Side-chain swaps in a minibinder against an HK97 gp10 family phage protein

The target was an HK97 gp10 family phage protein from Pseudomonadota.

Target sequence: MTNAIEQAVEAKRAFGKTVCQRISENIAKLGFSVQTGITLPDFEAAEFSLVTDPYSQSQDLVGYWYNTGKQRIGQIKFHGDGSFYAEYDVVQPHPSKKQFFVEAINAWGQQDNIKTEAKLLDIPQ

Starting minibinder sequence: MRRFRNLSEEEVRAVAEELLRRGLASSAYLPRALHRYMDEHGITGAEAFEDAHERVRAVLERR

Structure prediction before any mutation:
Amino acid sequence: MTNAIEQAVEAKRAFGKTVCQRISENIAKLGFSVQTGITLPDFEAAEFSLVTDPYSQSQDLVGYWYNTGKQRIGQIKFHGDGSFYAEYDVVQPHPSKKQFFVEAINAWGQQDNIKTEAKLLDIPQ
Amino acid sequence: MRRFRNLSEEEVRAVAEELLRRGLASSAYLPRALHRYMDEHGITGAEAFEDAHERVRAVLERR
């Protein structure tokens, strides 16, 4: 059981690190708010598990990232068909205004075709 | 059964309407809600996700 997770992680390590690098590049492009203390996604730091898809019976490899307060700040999921989905939250103070905002970095696609998107999360009124 | 299918027009509308109803029509919530929907319904595939992403976004932009 644990061995199966380790094998799945090993199979996805190179690709997963590429995804994490692409997310980190998006974080770097935020520029004005990147400060010491922003945690970049580290593939090796994710908590992985295998989740059986009830429709296909294939197993998805799912990793979660947590902050020091045990709040989930991201995930990366690899599907049996070779596609993936990832999301990562960066909480940033505004450089010149006294407010915080969350930048949501989303990534999806497959090997050799990674799409990324960085968007400001709306603050509910 | 394989799960490579595009979302129907009804499914696209349902995801968009759920986002609007919850006040989460921001583009940042779209991929997350879409991922949840597809995961819960056993739909997978990068092309299916991207197709749905564009279609749901179009509904949200129409207001």

All structures and binding effects described here were computed, and would need to be confirmed by experiment.

Once T44K was in the sequence, predicted affinity was about unchanged. Thr44, in a binder loop, had hydrogen-bonded to the target's Asp81 and Ser83, whereas the lysine could not be placed with confidence. Either those bonds contributed little, or a positive charge near an acidic part of the target made up for them. The starting design remained the parent sequence, the one on which the next swap was made.

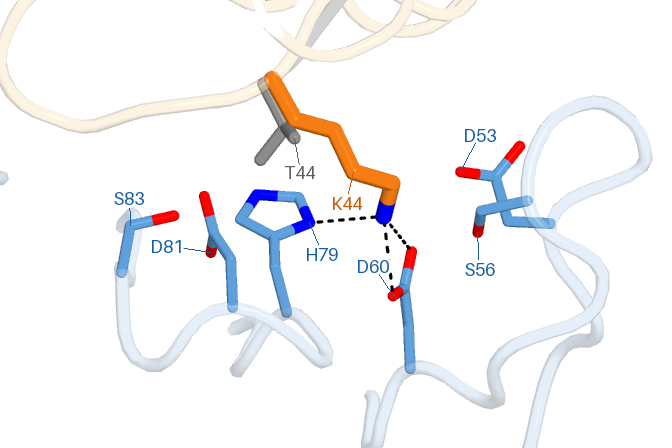
The T44K swap with target Asp53, Ser56, Asp60, His79, Asp81 and Ser83, showing the old side chain in gray, the new one in orange and the target's residues in blue. The close-ups each come from a single predicted structure, whose polar contacts are dashed; the text follows the consensus of the predictions, so the two can differ.

When F4K was assessed, the binder was predicted to outperform the parent sequence by a wide margin. Phe4, in the binder's N-terminal loop, had rested against the target's Asp81, and the lysine did the same, putting a positive charge where an aromatic ring had been. The neighboring binder residues also rearranged: Met1 gained a backbone-to-backbone hydrogen bond with target Tyr55, Arg2 settled against target Asp53 in a salt bridge, and Arg3 left target Ser56. The gain probably reflected both a better charge match and a better seated N-terminus. F4K was carried forward.

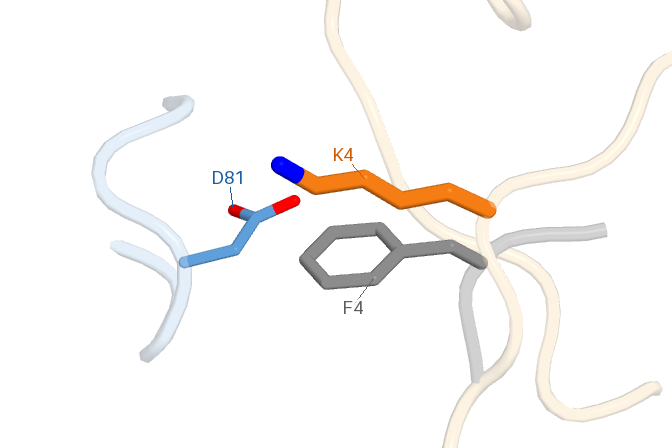
The F4K swap beside target Asp81.

Carrying M1R, the binder formed a modelled interaction with the target that was weaker than that of the parent sequence. The first residue of the binder had been joined to target Tyr55 by a main-chain hydrogen bond, and the arginine leaned against that tyrosine instead. A main-chain bond does not call for any particular side chain, so this change in contact did not by itself explain the preference for methionine, which was kept.

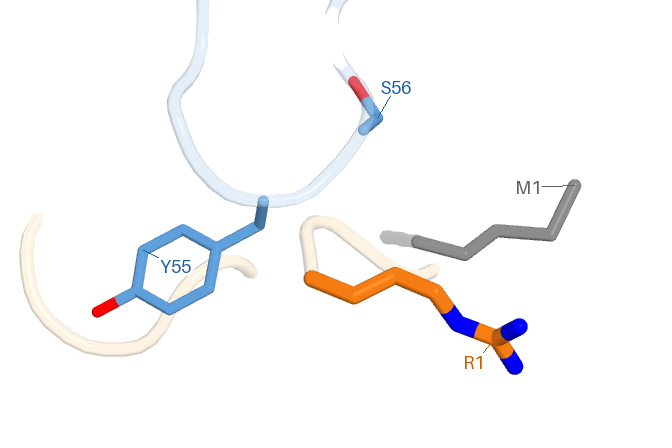
The M1R swap with target Tyr55 and Ser56.

The R2K variant's predicted grip on the target was looser than before. In the binder's N-terminal loop, Arg2 had lain against target Asp53 and Tyr55 and formed a salt bridge with the aspartate. The lysine took other target partners, pairing with Asp60 and hydrogen-bonding to His79, while the binder's Asp39 came close to the like charge of Asp60. Positive charge alone was apparently not enough. The flat guanidinium group of arginine may be better suited to engaging a carboxylate and an aromatic ring together, and Arg2 stayed.

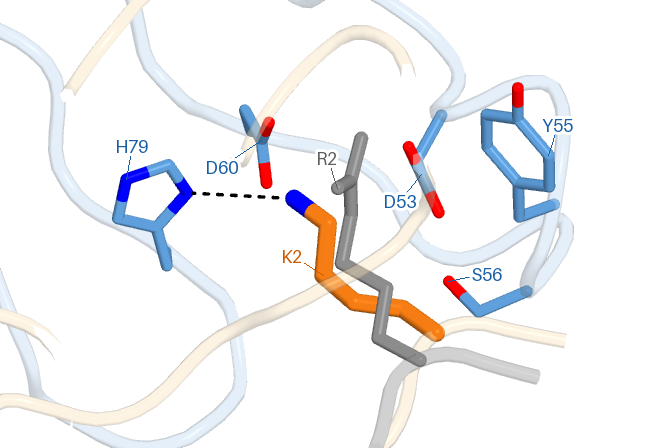
The R2K swap with target Asp53, Tyr55, Ser56, Asp60 and His79.

With R32D in the sequence, computed affinity was much lower. From the binder's second helix, Arg32 had rested on target Glu87, formed salt bridges with Glu87 and Asp89, and hydrogen-bonded to Asn106. The aspartate had no well-defined position. It was presumably too short to reach these strand residues in the same way, and its charge would be repelled by the acidic ones. The swap was dropped.

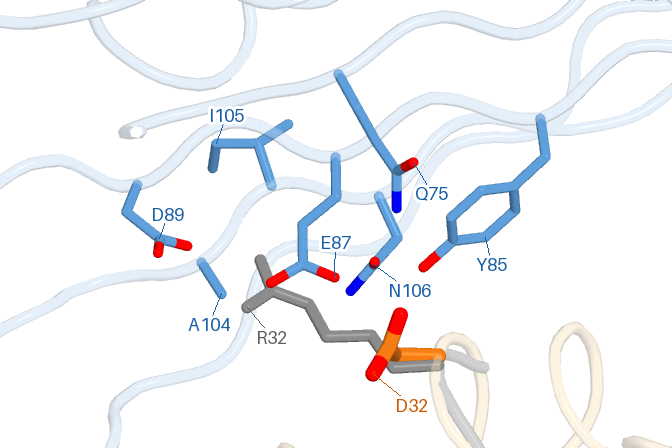
The R32D swap with target residues including Tyr85, Glu87, Asp89 and Asn106.

On assessment of G45D, the binder fell far below the parent sequence in predicted binding. Gly45, in the loop before the binder's third helix, had hydrogen-bonded through its backbone to target Asp81. The aspartate lost that bond and set a negative charge beside Asp81. The binder's Thr44 picked up contacts with target His79 and Ser83, but its Lys4, Pro31 and Ala46 came away from target Asp81, Trp108 and Gln110, respectively. The loop may need glycine's small size or backbone freedom to approach the target, with repulsion a likely added cost here. Glycine was retained.

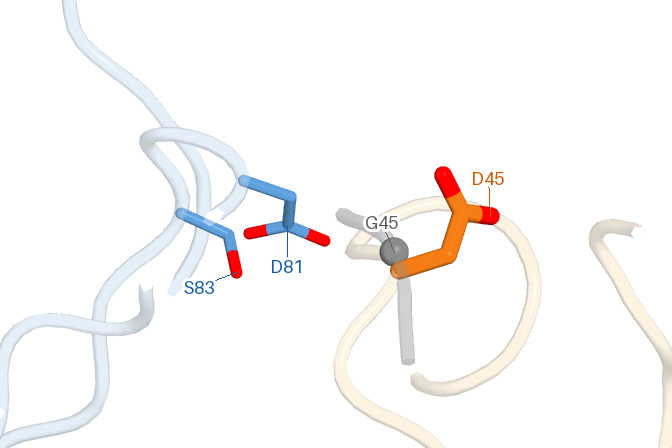
The G45D swap with target Asp81 and Ser83.

The binder carrying H35W was predicted to interact far more weakly than the parent sequence. His35, on the binder's second helix, had sat against target Tyr85. The tryptophan kept that contact and also reached target Lys77, but the binder's Phe49 lost its own contact with Tyr85. A plausible reading is that the larger ring crowded a surface shared by the two helices, costing more than its extra reach returned. The histidine stayed.

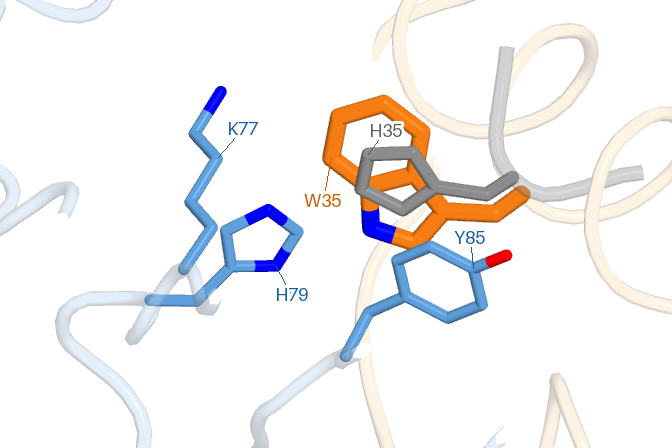
The H35W swap with target Lys77, His79 and Tyr85.

The R2E variant's modelled grip was much looser than before. The binder's Arg2 had engaged target Asp53 and Tyr55, whereas the glutamate ended up against target Asp81, another negative charge. The backbone bond from binder Met1 to target Tyr55 also disappeared. New contacts from binder Ser27 to target Lys119 and from binder Thr44 to target His79 did not compensate. Reversing the charge seemed to unseat the N-terminus from this acidic patch, and the swap was not kept.

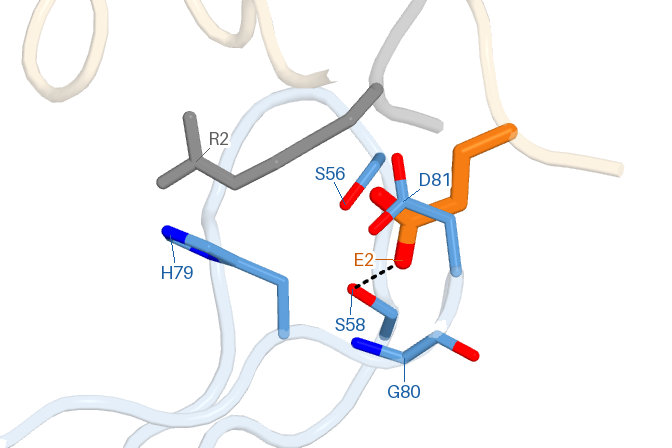
The R2E swap, with the old binder laid onto the new pose, near target Ser56, Ser58, His79, Gly80 and Asp81.

Once F49L was introduced, expected affinity fell sharply. Phe49, on the binder's third helix, had spanned Tyr85 and Trp108 on the target's strands, while leucine reached only Trp108. The binder's His35 gained contact with that tryptophan, but its Lys4, Ala28 and Pro31 lost their packing against target Asp81, Lys119 and Trp108, respectively, and its Arg36 approached the like-charged target Arg72. Such scattered changes suggested that the broad aromatic ring helped set how the whole binder sat, a job that a smaller hydrophobic side chain could not do. Phe49 was kept.

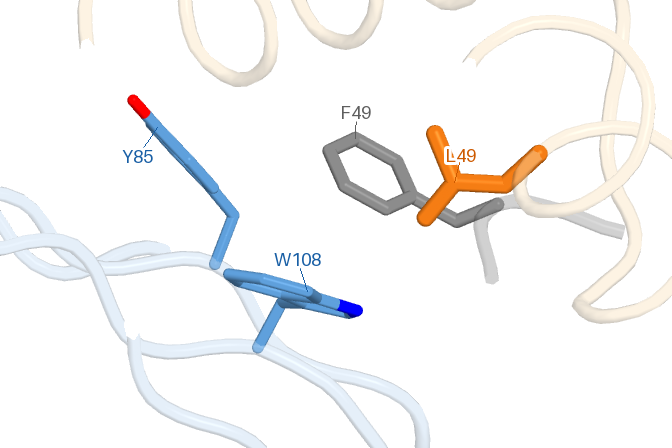
The F49L swap with target Tyr85 and Trp108.

G45S was assessed next, and the binder was predicted to underperform the parent sequence badly. Where the binder's Gly45 had offered a backbone hydrogen bond to target Asp81, the serine could not be located reliably. Serine is small and neutral, so repulsion was unlikely to be the whole explanation for the earlier aspartate result. Together, the two variants pointed to a loop position with little tolerance for a side chain, and glycine again stayed.

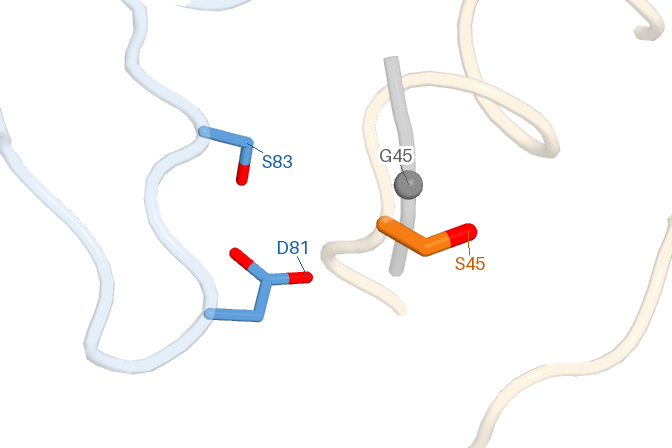
The G45S swap with target Asp81 and Ser83.

Carrying S26N, the binder formed a computed interaction far stronger than that of the parent sequence. Ser26, in the loop before the binder's second helix, had hydrogen-bonded to target Asp122, and the asparagine gave that up and merely grazed target Lys119. These contacts did not explain the gain. Asparagine readily adopts turn conformations that are less favorable for most residues, so it may have helped shape the loop, although that is conjecture. S26N joined F4K in the parent sequence.

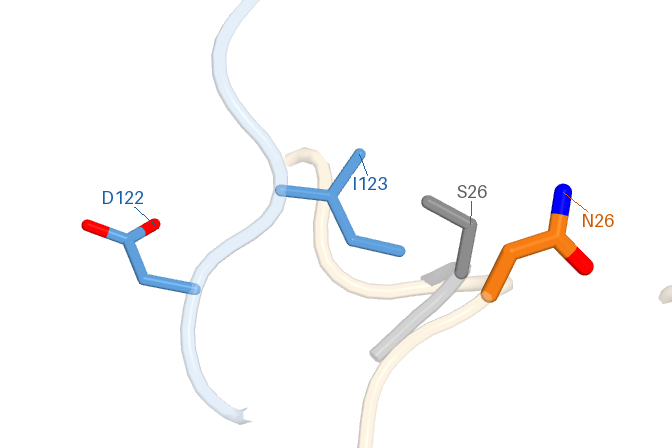
The S26N swap with target Asp122 and Ile123.

Made on this new parent sequence, the M1R variant had a predicted grip much looser than before. This time the arginine at the binder's N-terminus preserved the main-chain hydrogen bond that methionine made to target Tyr55. Arginine had therefore fared worse both with and without that bond, and the contacts left the reason open. Met1 remained.

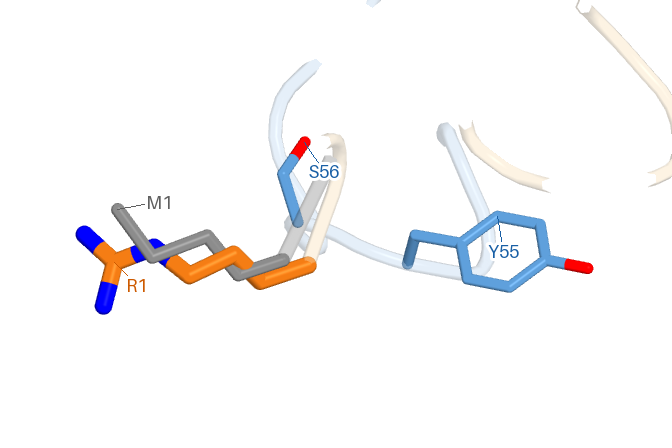
The M1R swap in the Asn26 binder, with target Tyr55 and Ser56.

With A28D in place, predicted affinity was much lower. Ala28, just ahead of the binder's second helix, had nestled against target Lys119 and Leu121, with its backbone hydrogen-bonded to target Asn106 and to the main chain of Leu120. The aspartate's placement was uncertain. Although the nearby lysine might seem to invite an acid, such a close backbone approach probably left little room for a larger group that prefers to stay hydrated. The swap was set aside.

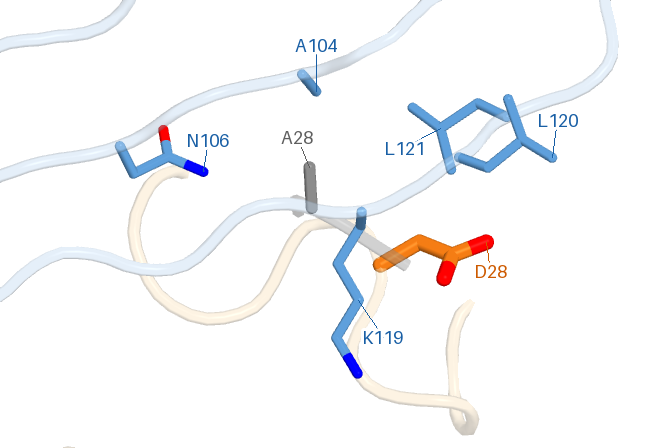
The A28D swap with target Ala104, Asn106, Lys119, Leu120 and Leu121.

When R2E was assessed in the Asn26 background, the binder was computed to trail the parent sequence by a long way. The binder's Arg2 had held target Asp53 and Tyr55, but the glutamate found no lasting partner. Binder Met1 again lost its backbone bond to target Tyr55, binder Asp39 drew near the like-charged target Asp60, and binder Thr44 shifted its packing from target Asp81 to His79. The agreement between backgrounds supported the view that Arg2 anchored the N-terminus, and it was retained.

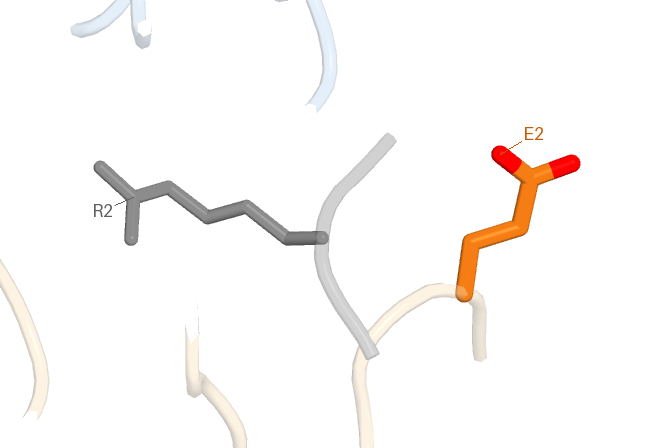
The R2E swap in the Asn26 binder, with the old binder laid onto the new pose and no target residue near enough to be drawn.

Bearing S27G, the binder made a weaker predicted interaction than the parent sequence did. Ser27, in the binder loop next to Ala28, had only brushed target Lys119 and Leu120, and glycine was similarly marginal against Glu117 and Lys119. Binder Asn26 gained a hydrogen bond to the backbone of target Leu120, and binder Tyr29 and His35 met target Ala104 and Lys77, respectively, but binder Ala28 lost its backbone bond to target Asn106. That loss, or the added flexibility of glycine, may have outweighed the new contacts. Serine stayed.

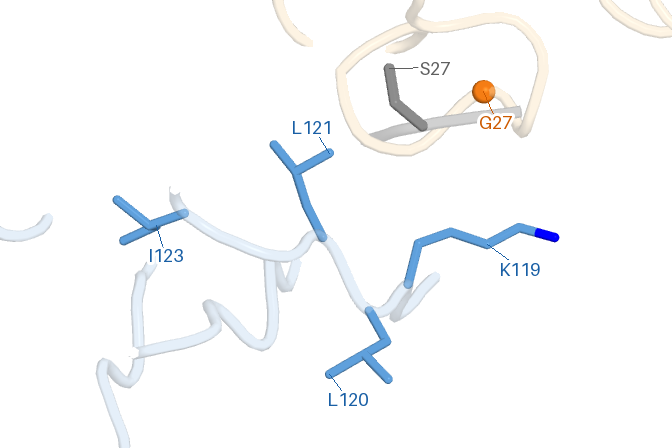
The S27G swap with target Lys119, Leu120, Leu121 and Ile123.

The E50Q variant's expected grip on the target was looser than before. Glu50, on the binder's third helix, had hydrogen-bonded to target Trp108 and lain against target Lys115, and glutamine did both as well. Elsewhere, binder His35 gained contact with target Lys77 and binder Arg2 lost contact with target Tyr55. Since the two side chains have nearly the same shape, the loss of negative charge near Lys115 was a reasonable suspect, even though the parent sequence showed no salt bridge there. The glutamate was kept.

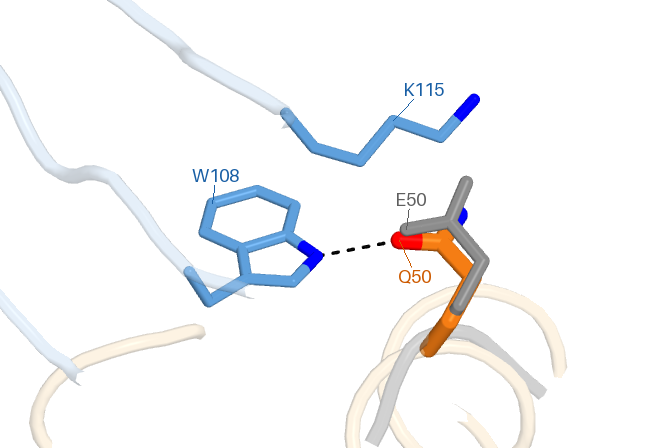
The E50Q swap with target Trp108 and Lys115.

Once L24Q was in the sequence, modelled affinity was lower. Leu24, a binder loop residue, had made only glancing contact with target Asp122, and the glutamine made none that persisted. So small a change at the interface hardly explained the result. The leucine may instead have supported the binder's own packing, and it stayed in the parent sequence.

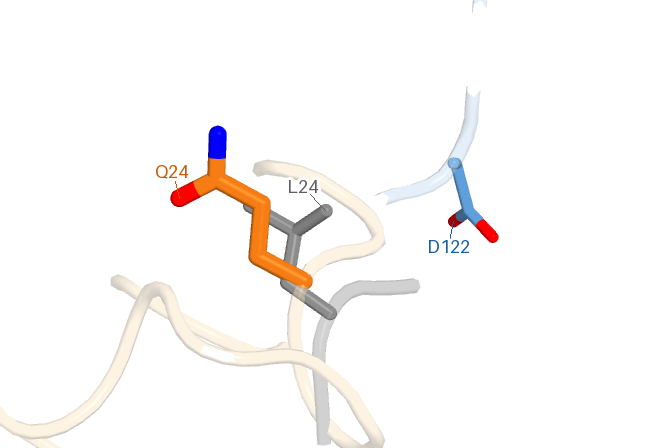
The L24Q swap near target Asp122.

With V56I assessed, the binder was predicted to underperform the parent sequence. Neither valine nor isoleucine at this position on the binder's third helix made a sustained contact with the target, so the interface offered no explanation. The extra methyl group might have disturbed packing within the binder. The swap was not carried forward.

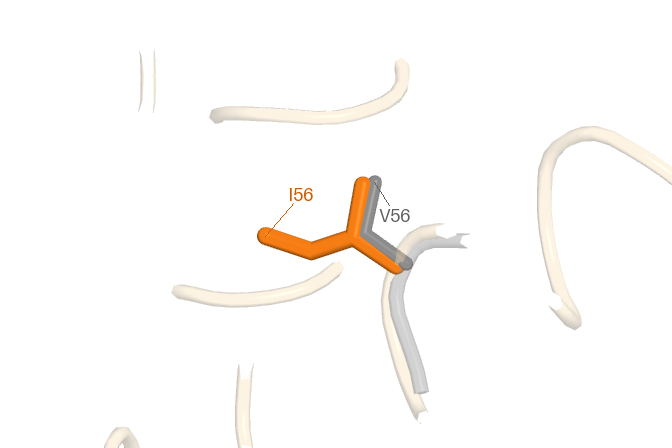
The V56I swap, with no target residue near enough to be drawn.

The best design overall was the starting sequence with F4K and S26N. It was predicted to bind far better than the start, and its interface was modelled with confidence.

Final minibinder sequence: MRRKRNLSEEEVRAVAEELLRRGLANSAYLPRALHRYMDEHGITGAEAFEDAHERVRAVLERR

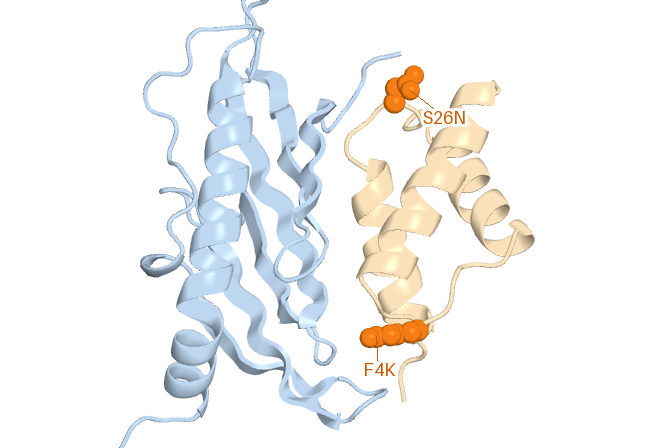
The whole final complex, with the target in pale blue, the binder in pale orange, and the changed side chains, Lys4 and Asn26, as orange spheres.

Taken together, the predictions favored a binder that met the target's acidic patches with well-placed positive side chains: Arg2 against target Asp53 and Tyr55, Lys4 beside target Asp81, and Arg32 across target Glu87 and Asp89. Over the target's Tyr85 and Trp108, they favored the aromatic ring of binder Phe49 with a modestly sized His35 alongside, and an acidic Glu50 near target Lys115. Where the binder's backbone bonded to the target at positions 28 and 45, the small alanine and glycine were preferred. The binder's Asp39 and Arg57 also formed salt bridges, with target Lys77 and Glu117 respectively, though neither was varied.

The predictions further favored Asn26, Met1, Leu24, Ser27 and Val56 in the binder, for reasons that their direct contacts did not settle. They argued against acids at binder positions 2, 28, 32 and 45, against even a serine at 45, and against tryptophan at 35, leucine at 49 or a neutral amide at 50. Nor did they reward positive charge indiscriminately, since lysine was a poorer choice than arginine at position 2, arginine was disfavored at position 1, and lysine at 44 made no clear difference.